Designing an antibody Fv against a W2 domain-containing protein

The target, a W2 domain-containing protein from Mortierellaceae: MAREIKTRSKLLKRFVTTEKHQRALLGGFERAIVESKTLMQKAPLILKAFYDNDIVDEEVILKWGEKPTKKYVSRESAKDVRTRVEPFLRWLAEAEEDSDEDSDEE

The starting Fv, numbered sequentially along each chain: VH: EVQLQESGPSLVKPSQTLSLTCSVTGDSITDSDWNWIRKFPGNKLEYMGYINPRGITRYNPSLESRISITRDTSKNQYYLQLNSVTTEDTATYFCARDVDLFHMGYWGQGTTLTVSS VL: QAVVTQESALTTSPGETVTLTCRSSTGAITNDHAANWVQEKPDHLFTGLIGGTTNRSPGVPARFSGSLIGDKAALTITGAQTEDEAIYFCALRYSRNWVFGGGTKLTVL

In silico complex, binder last:
């Protein structure tokens, strides 16, 4: 799956150009992996391929990761997907974190 | 099968810049994350940093002021520069590719670099 | 700075099961540390055996397994072979950095 995403990345980028398109792609990703045990196990690498090939923006992936919804799959399945890809989401959030440290917490 | 090969000088003088090349075959450096690790005399390994498929780099904080990792995708190579070296930078330098997330599975054979006056 | 500690040396025999351990000075090792196990054979031949605590690299024999045992990360070799004689390093992830242990010399007699 990840190699096929790379192979088809130029085509995907022609059709996945807006944040709305990117969210729709992630929704299709959710539907595909909840129907396949093999894809579910590879889900972090598939999601990383979307990031690595510049198909989905970092901010879109992080927002998607924070809010499991029932728009594409059941809410329980949406939570399972985000749990499965949590290692990648953590990796991605750490890459973003070195730009802002001035948050005012208690 | 992916293969990584380090190359560069075997001797550098103190205060100079160390420059090493990792040549990659069997895979594209636009896939996965590509790391530099060094092994000091006495079996101490130190992680130095990586470059990802988008060309974004992250470095060991202890090296951040003097390290640079770059790449040339047309040559399928990535590079290590370390500025202002001292004798404490004498080590065997390895490049390594991640298999998946957080998994440095494929290593080169290493190149030994000595920093000496 | 975190310190990662391993046994300095272990001895086993062909066919035996041996477990190497890895400990963090900062507390219990979790999946967030993404423990790696790397094998070094003579002439700087490094192979990443295990990453993400439990995941074997492609081509690594099934006798190698990674786990968490108590507060430690562990590499278990079930049915050690003479070619498993090597130095084994663990690496633990702390934020964007890795810290390696000092390595365990495994002797197979």
């Amino acid at each position: 799956m990840a190699r096929e995403i790379k192979t088809r990345s130029k085509l995907l980028k022609r059709f996945v150009t807006t944040e709305k398109h990117q969210r729709a792609l992630l929704g299709g990703f959710e539907r595909a992996i909840v129907e396949s045990k093999t894809l579910m196990q590879k889900a972090p690498l598939i999601l990383k391929a979307f990031y690595d090939n510049d198909i989905v923006d970092e901010e879109v992936i992080l927002k998607w990761g924070e809010k499991p919804t029932k728009k594409y799959v059941s809410r329980e399945s949406a939570k399972d997907v985000r749990t499965r890809v949590e290692p990648f989401l953590r990796w991605l959030a750490e890459a973003e974190e070195d730009s802002d440290e001035d948050s005012d917490e208690e | 099968e992916v293969q990584l090969q380090e190359s560069g000088p075997s001797l550098v003088k103190p205060s100079q810049t160390l420059s090493l090349t990792c040549s990659v075959t069997g895979d594209s450096i636009t896939d996965s994350d590509w790391n530099w690790i060094r092994k000091f005399p006495g079996n101490k390994l130190e992680y130095m940093g990586y470059i990802n498929p988008r060309g974004i780099t992250r470095y060991n904080p202890s090296l951040e002021s003097r390290i640079s990792i770059t790449r040339d995708t047309s040559k399928n190579q990535y590079y290590l520069q370390l500025n202002s070296v001292t004798t404490e930078d004498t080590a065997t330098y390895f490049c390594a590719r991640d298999v998946d997330l957080f998994h440095m599975g494929y290593w080169g054979q290493g190149t030994t670099l000595t920093v000496s006056s | 700075q975190a310190v990662v500690t391993q046994e300095s040396a272990l001895t086993t025999s062909p066919g035996e099961t041996v477990t190497l351990t890895c400990r963090s000075s900062t507390g219990a090792i979790t999946n967030d540390h993404a423990a790696n196990w790397v094998q070094e054979k003579p002439d700087h031949l490094f192979t990443g055996l295990i990453g993400g605590t439990t995941n074997r690299s492609p081509g690594v024999p099934a006798r190698f397994s990674g786990s968490l045992i108590g507060d430690k990360a562990a590499l278990t070799i079930t049915g050690a072979q003479t070619e498993d004689e090597a130095i084994y390093f663990c690496a633990l992830r702390y934020s964007r950095n890795w810290v390696f242990g000092g390595g365990t010399k495994l002797t197979v007699l």

All structures and effects described here were computed rather than measured in experiments.

Round 1. The substitutions were VH phenylalanine 102 to isoleucine and VL arginine 96 to asparagine. The phenylalanine had rested on target Pro87 and Trp91, while the arginine had touched Glu94 and Ala95 and formed a salt bridge with Asp98. The variant was expected to be a much weaker binder and was dropped. It could not be placed reliably on the target; losing the ring, the charge or both may explain why.

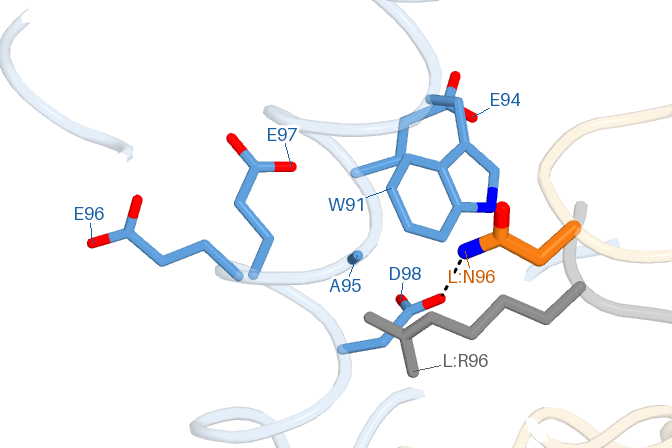
VL arginine 96 to asparagine near target Glu94, Ala95 and Asp98, with the old side chain gray, the new one orange and target residues blue. Only one of the repeated predictions is pictured each time, with dashes for its possible hydrogen bonds; the text follows the consensus of the predictions, so the two can differ.

Round 2. VH aspartate 31 to serine was paired with VL aspartate 32 to asparagine. These aspartates had formed salt bridges with target Lys6 and Arg90, respectively, the second also lying near the like-charged Glu86. Predicted affinity was essentially unchanged, and the parent sequence stayed. Both replacements still touched their partners, suggesting that neither charge was essential.

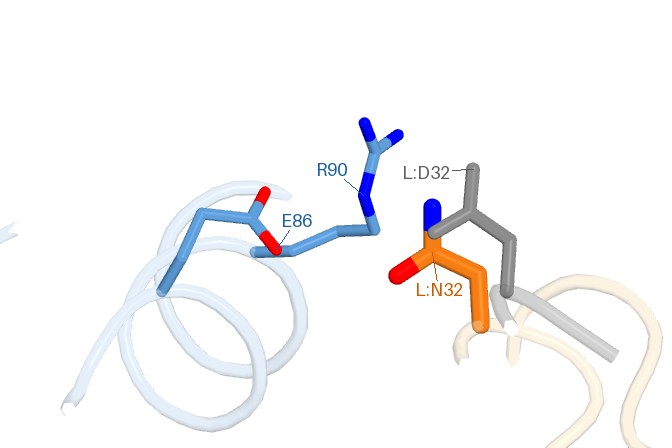
VL aspartate 32 to asparagine beside target Glu86 and Arg90.

Round 3. The only substitution was VH leucine 101 to threonine, where leucine had lain against target Lys48. The variant was predicted to bind more weakly and was discarded. No dependable pose emerged, but the shorter, more polar threonine probably covered the lysine's hydrocarbon stem less well.

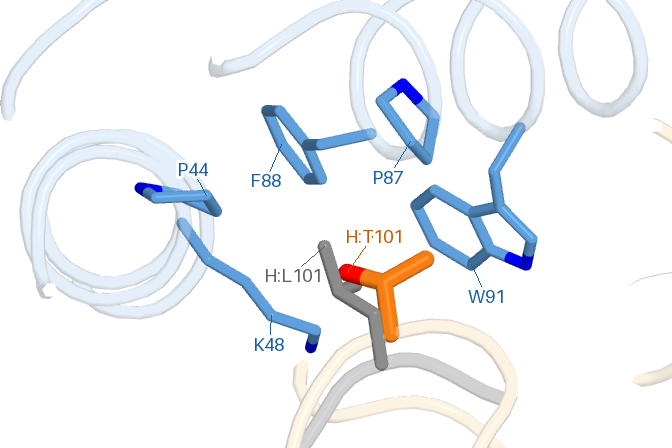
VH leucine 101 to threonine among target Lys48, Pro87 and Trp91.

Round 4. This round combined VH arginine 54 to glutamate, isoleucine 56 to leucine and leucine 101 to phenylalanine with VL arginine 96 to glutamate. The arginines had paired with target Asp54 and Asp98, Ile56 had grazed Tyr51, and Leu101 had met Lys48. The set was predicted to destabilize the complex greatly and was rejected. The pose was uncertain, though placing glutamates opposite two target aspartates plausibly caused repulsion.

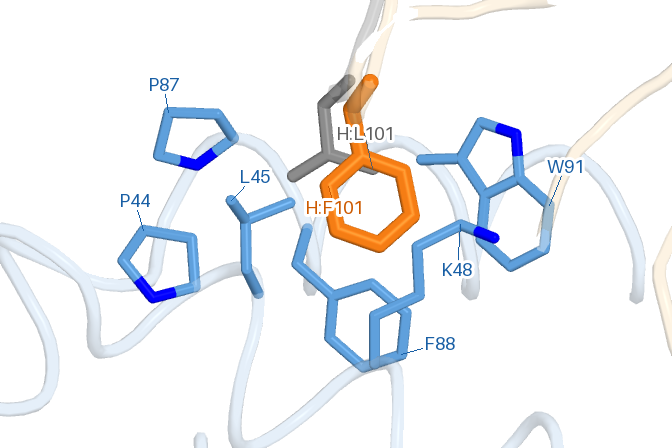
VH leucine 101 to phenylalanine, overlaid on the parent's pose, near target Lys48, Phe88 and Trp91.

Round 5. VH aspartate 31 to glutamate, asparagine 52 to serine and leucine 101 to tryptophan accompanied VL arginine 96 to leucine. The old residues had contacted target Lys6, Tyr51 and Trp91 (faintly), Lys48, and Asp98, respectively. The predicted effect was negative, so the parent sequence remained. With no trustworthy pose, tryptophan's bulk and the missing arginine charge were only possible causes.

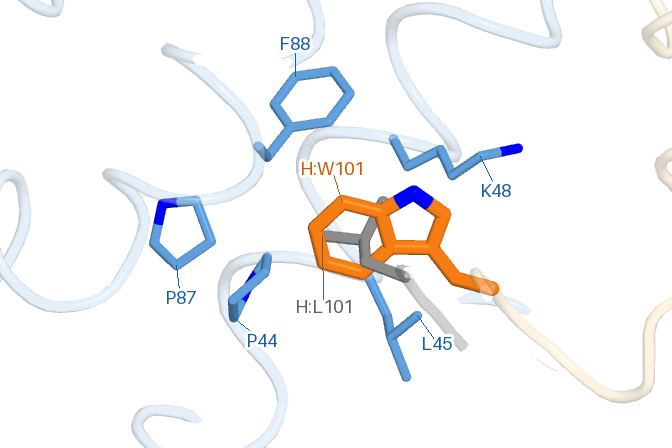
VH leucine 101 to tryptophan near target Pro44, Lys48 and Phe88.

Round 6. The substitutions were VH aspartate 33 to glutamate and aspartate 100 to valine, with VL aspartate 32 to tyrosine and serine 95 to isoleucine. The aspartates had met target Lys48, Leu45 and Arg90, in that order, and the serine had brushed Glu94. Together the changes were expected to reduce affinity, and none was kept. The binder's placement was unclear, leaving the loss unexplained.

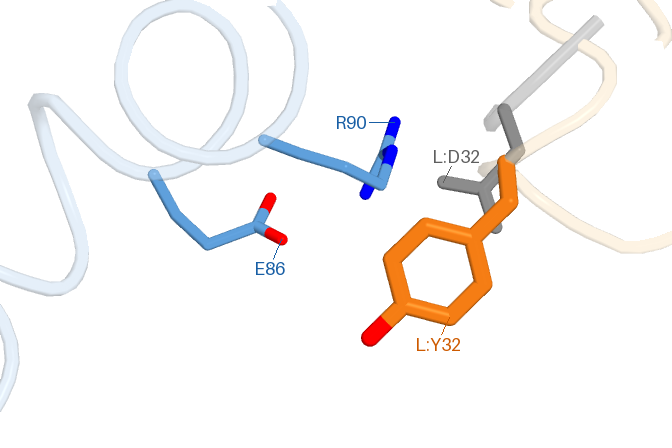
VL aspartate 32 to tyrosine beside target Glu86 and Arg90.

Round 7. VH aspartate 33 to glutamine and phenylalanine 102 to tryptophan joined VL asparagine 31 to glutamine and arginine 93 to lysine. Asp33 had paired with target Lys48, and Phe102 had covered Pro87 and Trp91. Asn31 had lacked a steady contact, and Arg93 had skimmed Trp91 and Glu94. The variant was expected to be a weaker binder and was set aside. Its pose was unresolved, but removing the charge opposite Lys48 may have contributed.

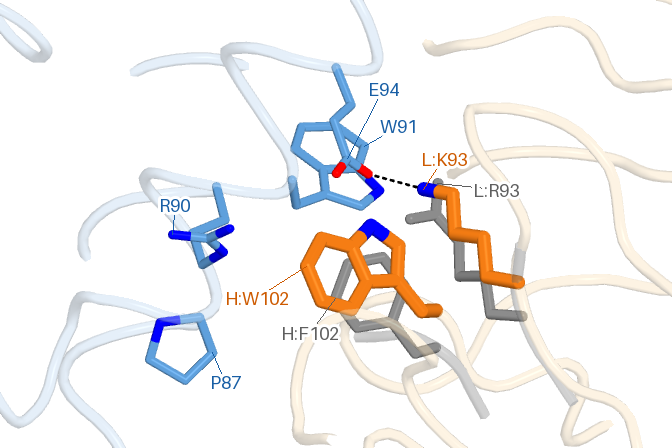
VH phenylalanine 102 to tryptophan and VL arginine 93 to lysine near target Pro87, Trp91 and Glu94.

Round 8. VH arginine 54 to aspartate came with VL serine 95 to threonine. The arginine had engaged the ring and backbone of target Tyr51 and paired with Asp54, whereas the serine had only brushed Glu94. The pair was predicted to bind far more weakly and was dropped. No reliable pose was found. As in round 4, an acid facing target Asp54 was a likely culprit.

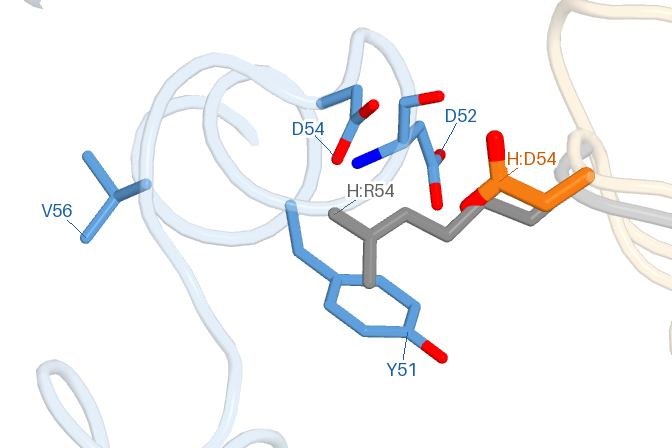
VH arginine 54 to aspartate, overlaid on the parent's pose, near target Tyr51, Asp52 and Asp54.

Round 9. VH isoleucine 56 to valine and aspartate 100 to glycine altered a faint contact with target Tyr51 and a firmer one with Leu45. The predicted effect was neutral, and the parent sequence was retained. In a shifted pose, Val56 grazed target Ala95 and Gly100 hardly reached Leu45, so neither original side chain seemed indispensable.

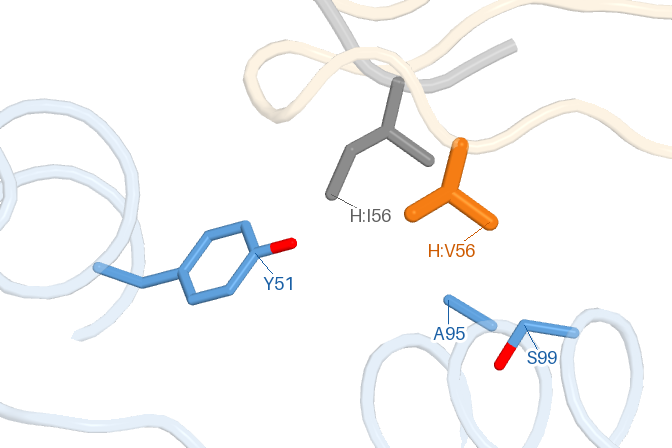
VH isoleucine 56 to valine near target Tyr51 and Ala95.

Round 10. VH aspartate 31 to serine was combined with VH phenylalanine 102 to tryptophan, changing the partners of target Lys6 and of Pro87 and Trp91. Affinity was expected to stay about the same, and neither substitution was adopted. The pose moved, yet Ser31 still touched Lys6 and Trp102 covered the same two residues. A larger ring apparently fitted, so round 7's loss probably involved its other substitutions.

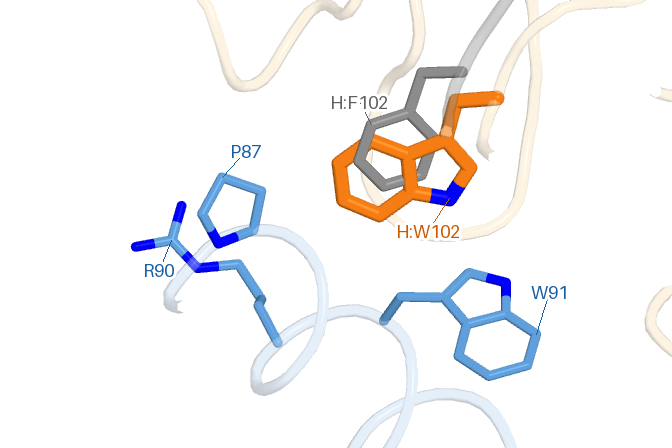
VH phenylalanine 102 to tryptophan beside target Pro87, Arg90 and Trp91.

Round 11. VH asparagine 52 to arginine replaced a residue that had scarcely reached target Tyr51 and Trp91. This substitution was predicted to stabilize the complex, and the variant became the parent sequence. Arg52 lay against Trp91, hydrogen-bonded to its backbone and formed a salt bridge with Glu94. As the pose shifted, VH Asp33 left Lys48 for Trp91, which VH Leu101 also reached. Arginine's length and charge likely suited an aromatic ring with an acidic neighbor.

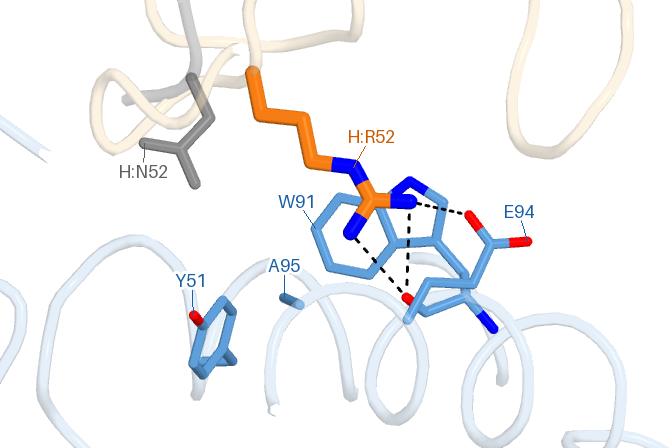
VH asparagine 52 to arginine near target Tyr51, Trp91 and Glu94.

Round 12. VH proline 53 to valine, arginine 54 to lysine and isoleucine 56 to arginine came with VL asparagine 31 to lysine. Pro53 had touched target Asp52, and Arg54 had engaged Tyr51 and Asp54. Ile56 had lightly met Tyr51, Ala95, Ser99 and Glu101, and Asn31 had skimmed Arg90. The combination was expected to enhance affinity, and all four were carried forward. Val53 stayed on Asp52, while Lys54 kept the salt bridge and added contacts with Asp52 and the Tyr51 backbone. Arg56 and Lys31 made only glancing contacts, and VH Asp33 returned to Lys48. Added positive charge may have suited this acidic surface, but no substitution could be credited alone.

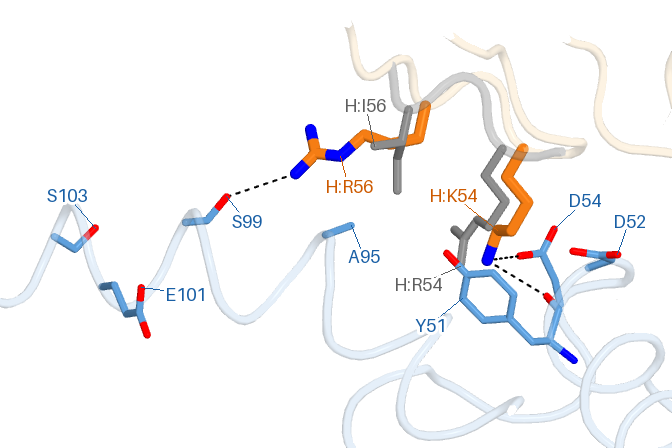
VH arginine 54 to lysine and isoleucine 56 to arginine near target Tyr51, Asp54 and Ser99.

Round 13. VH arginine 52 to aspartate and VL aspartate 32 to asparagine changed the residues holding target Trp91 and Glu94, and Arg90, respectively. The predicted effect was strongly negative, and the parent sequence stood. The pose shifted, both new residues made only faint contact, and VH Leu101 lost target Pro87 and Trp91. Since Asn32 had been tolerated in round 2, the short acid near Glu94 was the likelier cause.

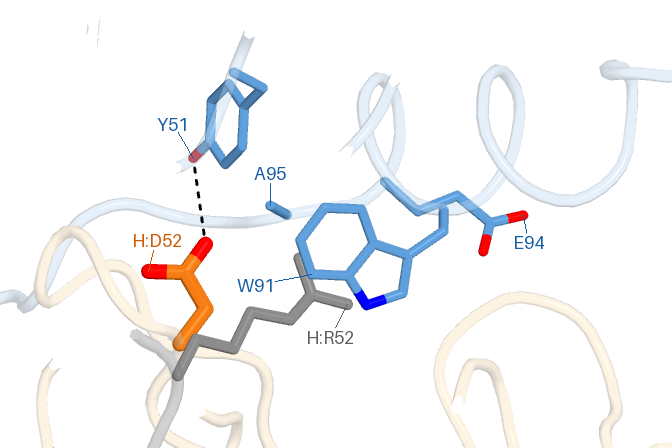
VH arginine 52 to aspartate near target Tyr51, Trp91 and Glu94.

Round 14. VH arginine 52 to aspartate was next paired with VL aspartate 32 to glycine, again altering the partners of target Trp91, Glu94 and Arg90. This variant was predicted to bind much more weakly and was rejected. VH Asp52 hardly reached Trp91, Gly32 only grazed Arg90, and Leu101 lost the same contacts. The repetition pointed to VH position 52, without isolating it.

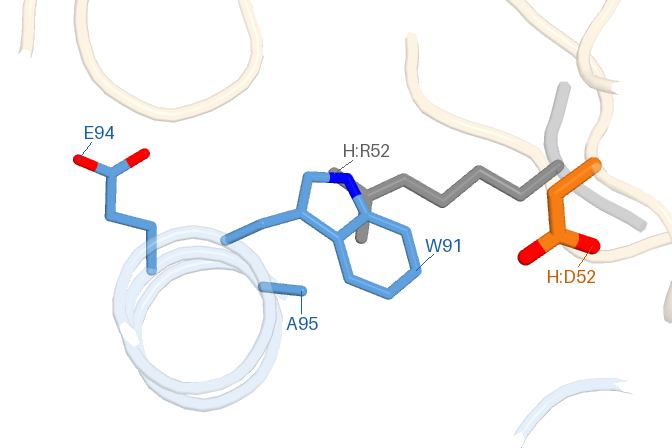
VH arginine 52 to aspartate beside target Trp91, Glu94 and Ala95.

Round 15. VH aspartate 33 to arginine, leucine 101 to phenylalanine and phenylalanine 102 to tyrosine joined VL arginine 96 to tyrosine. Asp33 had paired with target Lys48, and Leu101 had nestled among Lys48, Pro87, Phe88 and Trp91. Phe102 had covered Arg90, Trp91 and Glu94, the last also touched by Arg96. The set was expected to reduce affinity sharply and was discarded. No credible pose resulted; repulsion from Lys48 and crowding at VH 101 were plausible reasons.

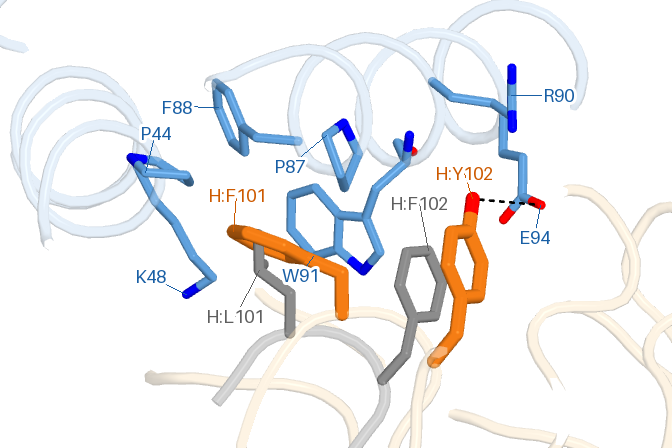
VH leucine 101 to phenylalanine and phenylalanine 102 to tyrosine near target Lys48, Pro87 and Trp91.

Round 16. VH arginine 58 to leucine accompanied VL aspartate 32 to asparagine. The arginine had rested on target Ala95 and bonded to its backbone, while the aspartate had paired with Arg90 close to Glu86. The variant was expected to be a stronger binder and became the parent sequence. Leu58 settled against Glu94, and Asn32 hydrogen-bonded to Arg90 without bringing a negative charge near Glu86. VH Arg56 took over the Ala95 backbone and paired with Asp98, although VH Arg52 lost its salt bridge. The gain may have come from this rearrangement, the relieved repulsion or both.

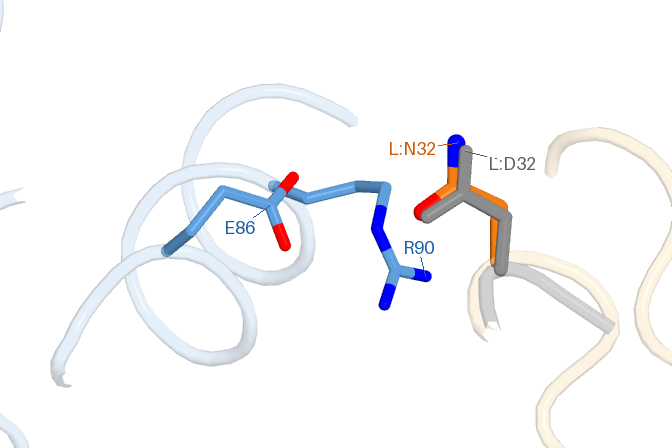
VL aspartate 32 to asparagine beside target Glu86 and Arg90.

The best design overall combined the substitutions of rounds 11, 12 and 16 and was predicted to bind far more tightly than the starting Fv: VH: EVQLQESGPSLVKPSQTLSLTCSVTGDSITDSDWNWIRKFPGNKLEYMGYIRVKGRTLYNPSLESRISITRDTSKNQYYLQLNSVTTEDTATYFCARDVDLFHMGYWGQGTTLTVSS VL: QAVVTQESALTTSPGETVTLTCRSSTGAITKNHAANWVQEKPDHLFTGLIGGTTNRSPGVPARFSGSLIGDKAALTITGAQTEDEAIYFCALRYSRNWVFGGGTKLTVL

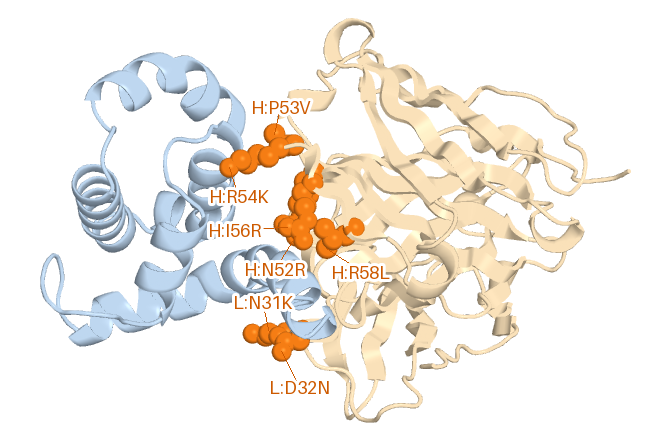
The final complex, with the target pale blue, the binder pale orange and side chains that differ from the start as orange spheres.

The predictions favored a nonpolar core around target Trp91, with leucine at VH 101, an aromatic ring at VH 102 and arginine alongside at VH 52. Around that core they favored complementary charges: lysine or arginine at VH 54 for target Asp54, arginines at VH 56, VL 93 and VL 96 for the acidic stretch from Glu94 to Glu101, and aspartate at VH 33 for Lys48. Valine at VH 53, leucine at VH 58 and a neutral hydrogen-bonding asparagine at VL 32 also suited the model, though none was tested alone. VH 31 and VH 100 appeared more forgiving.

The predictions argued against acids at VH 52 or VH 54 and against replacing VH Leu101, VH Asp33 or VL Arg96. Of these, only threonine at VH 101 was tested in isolation, so the other warnings rested on combined substitutions.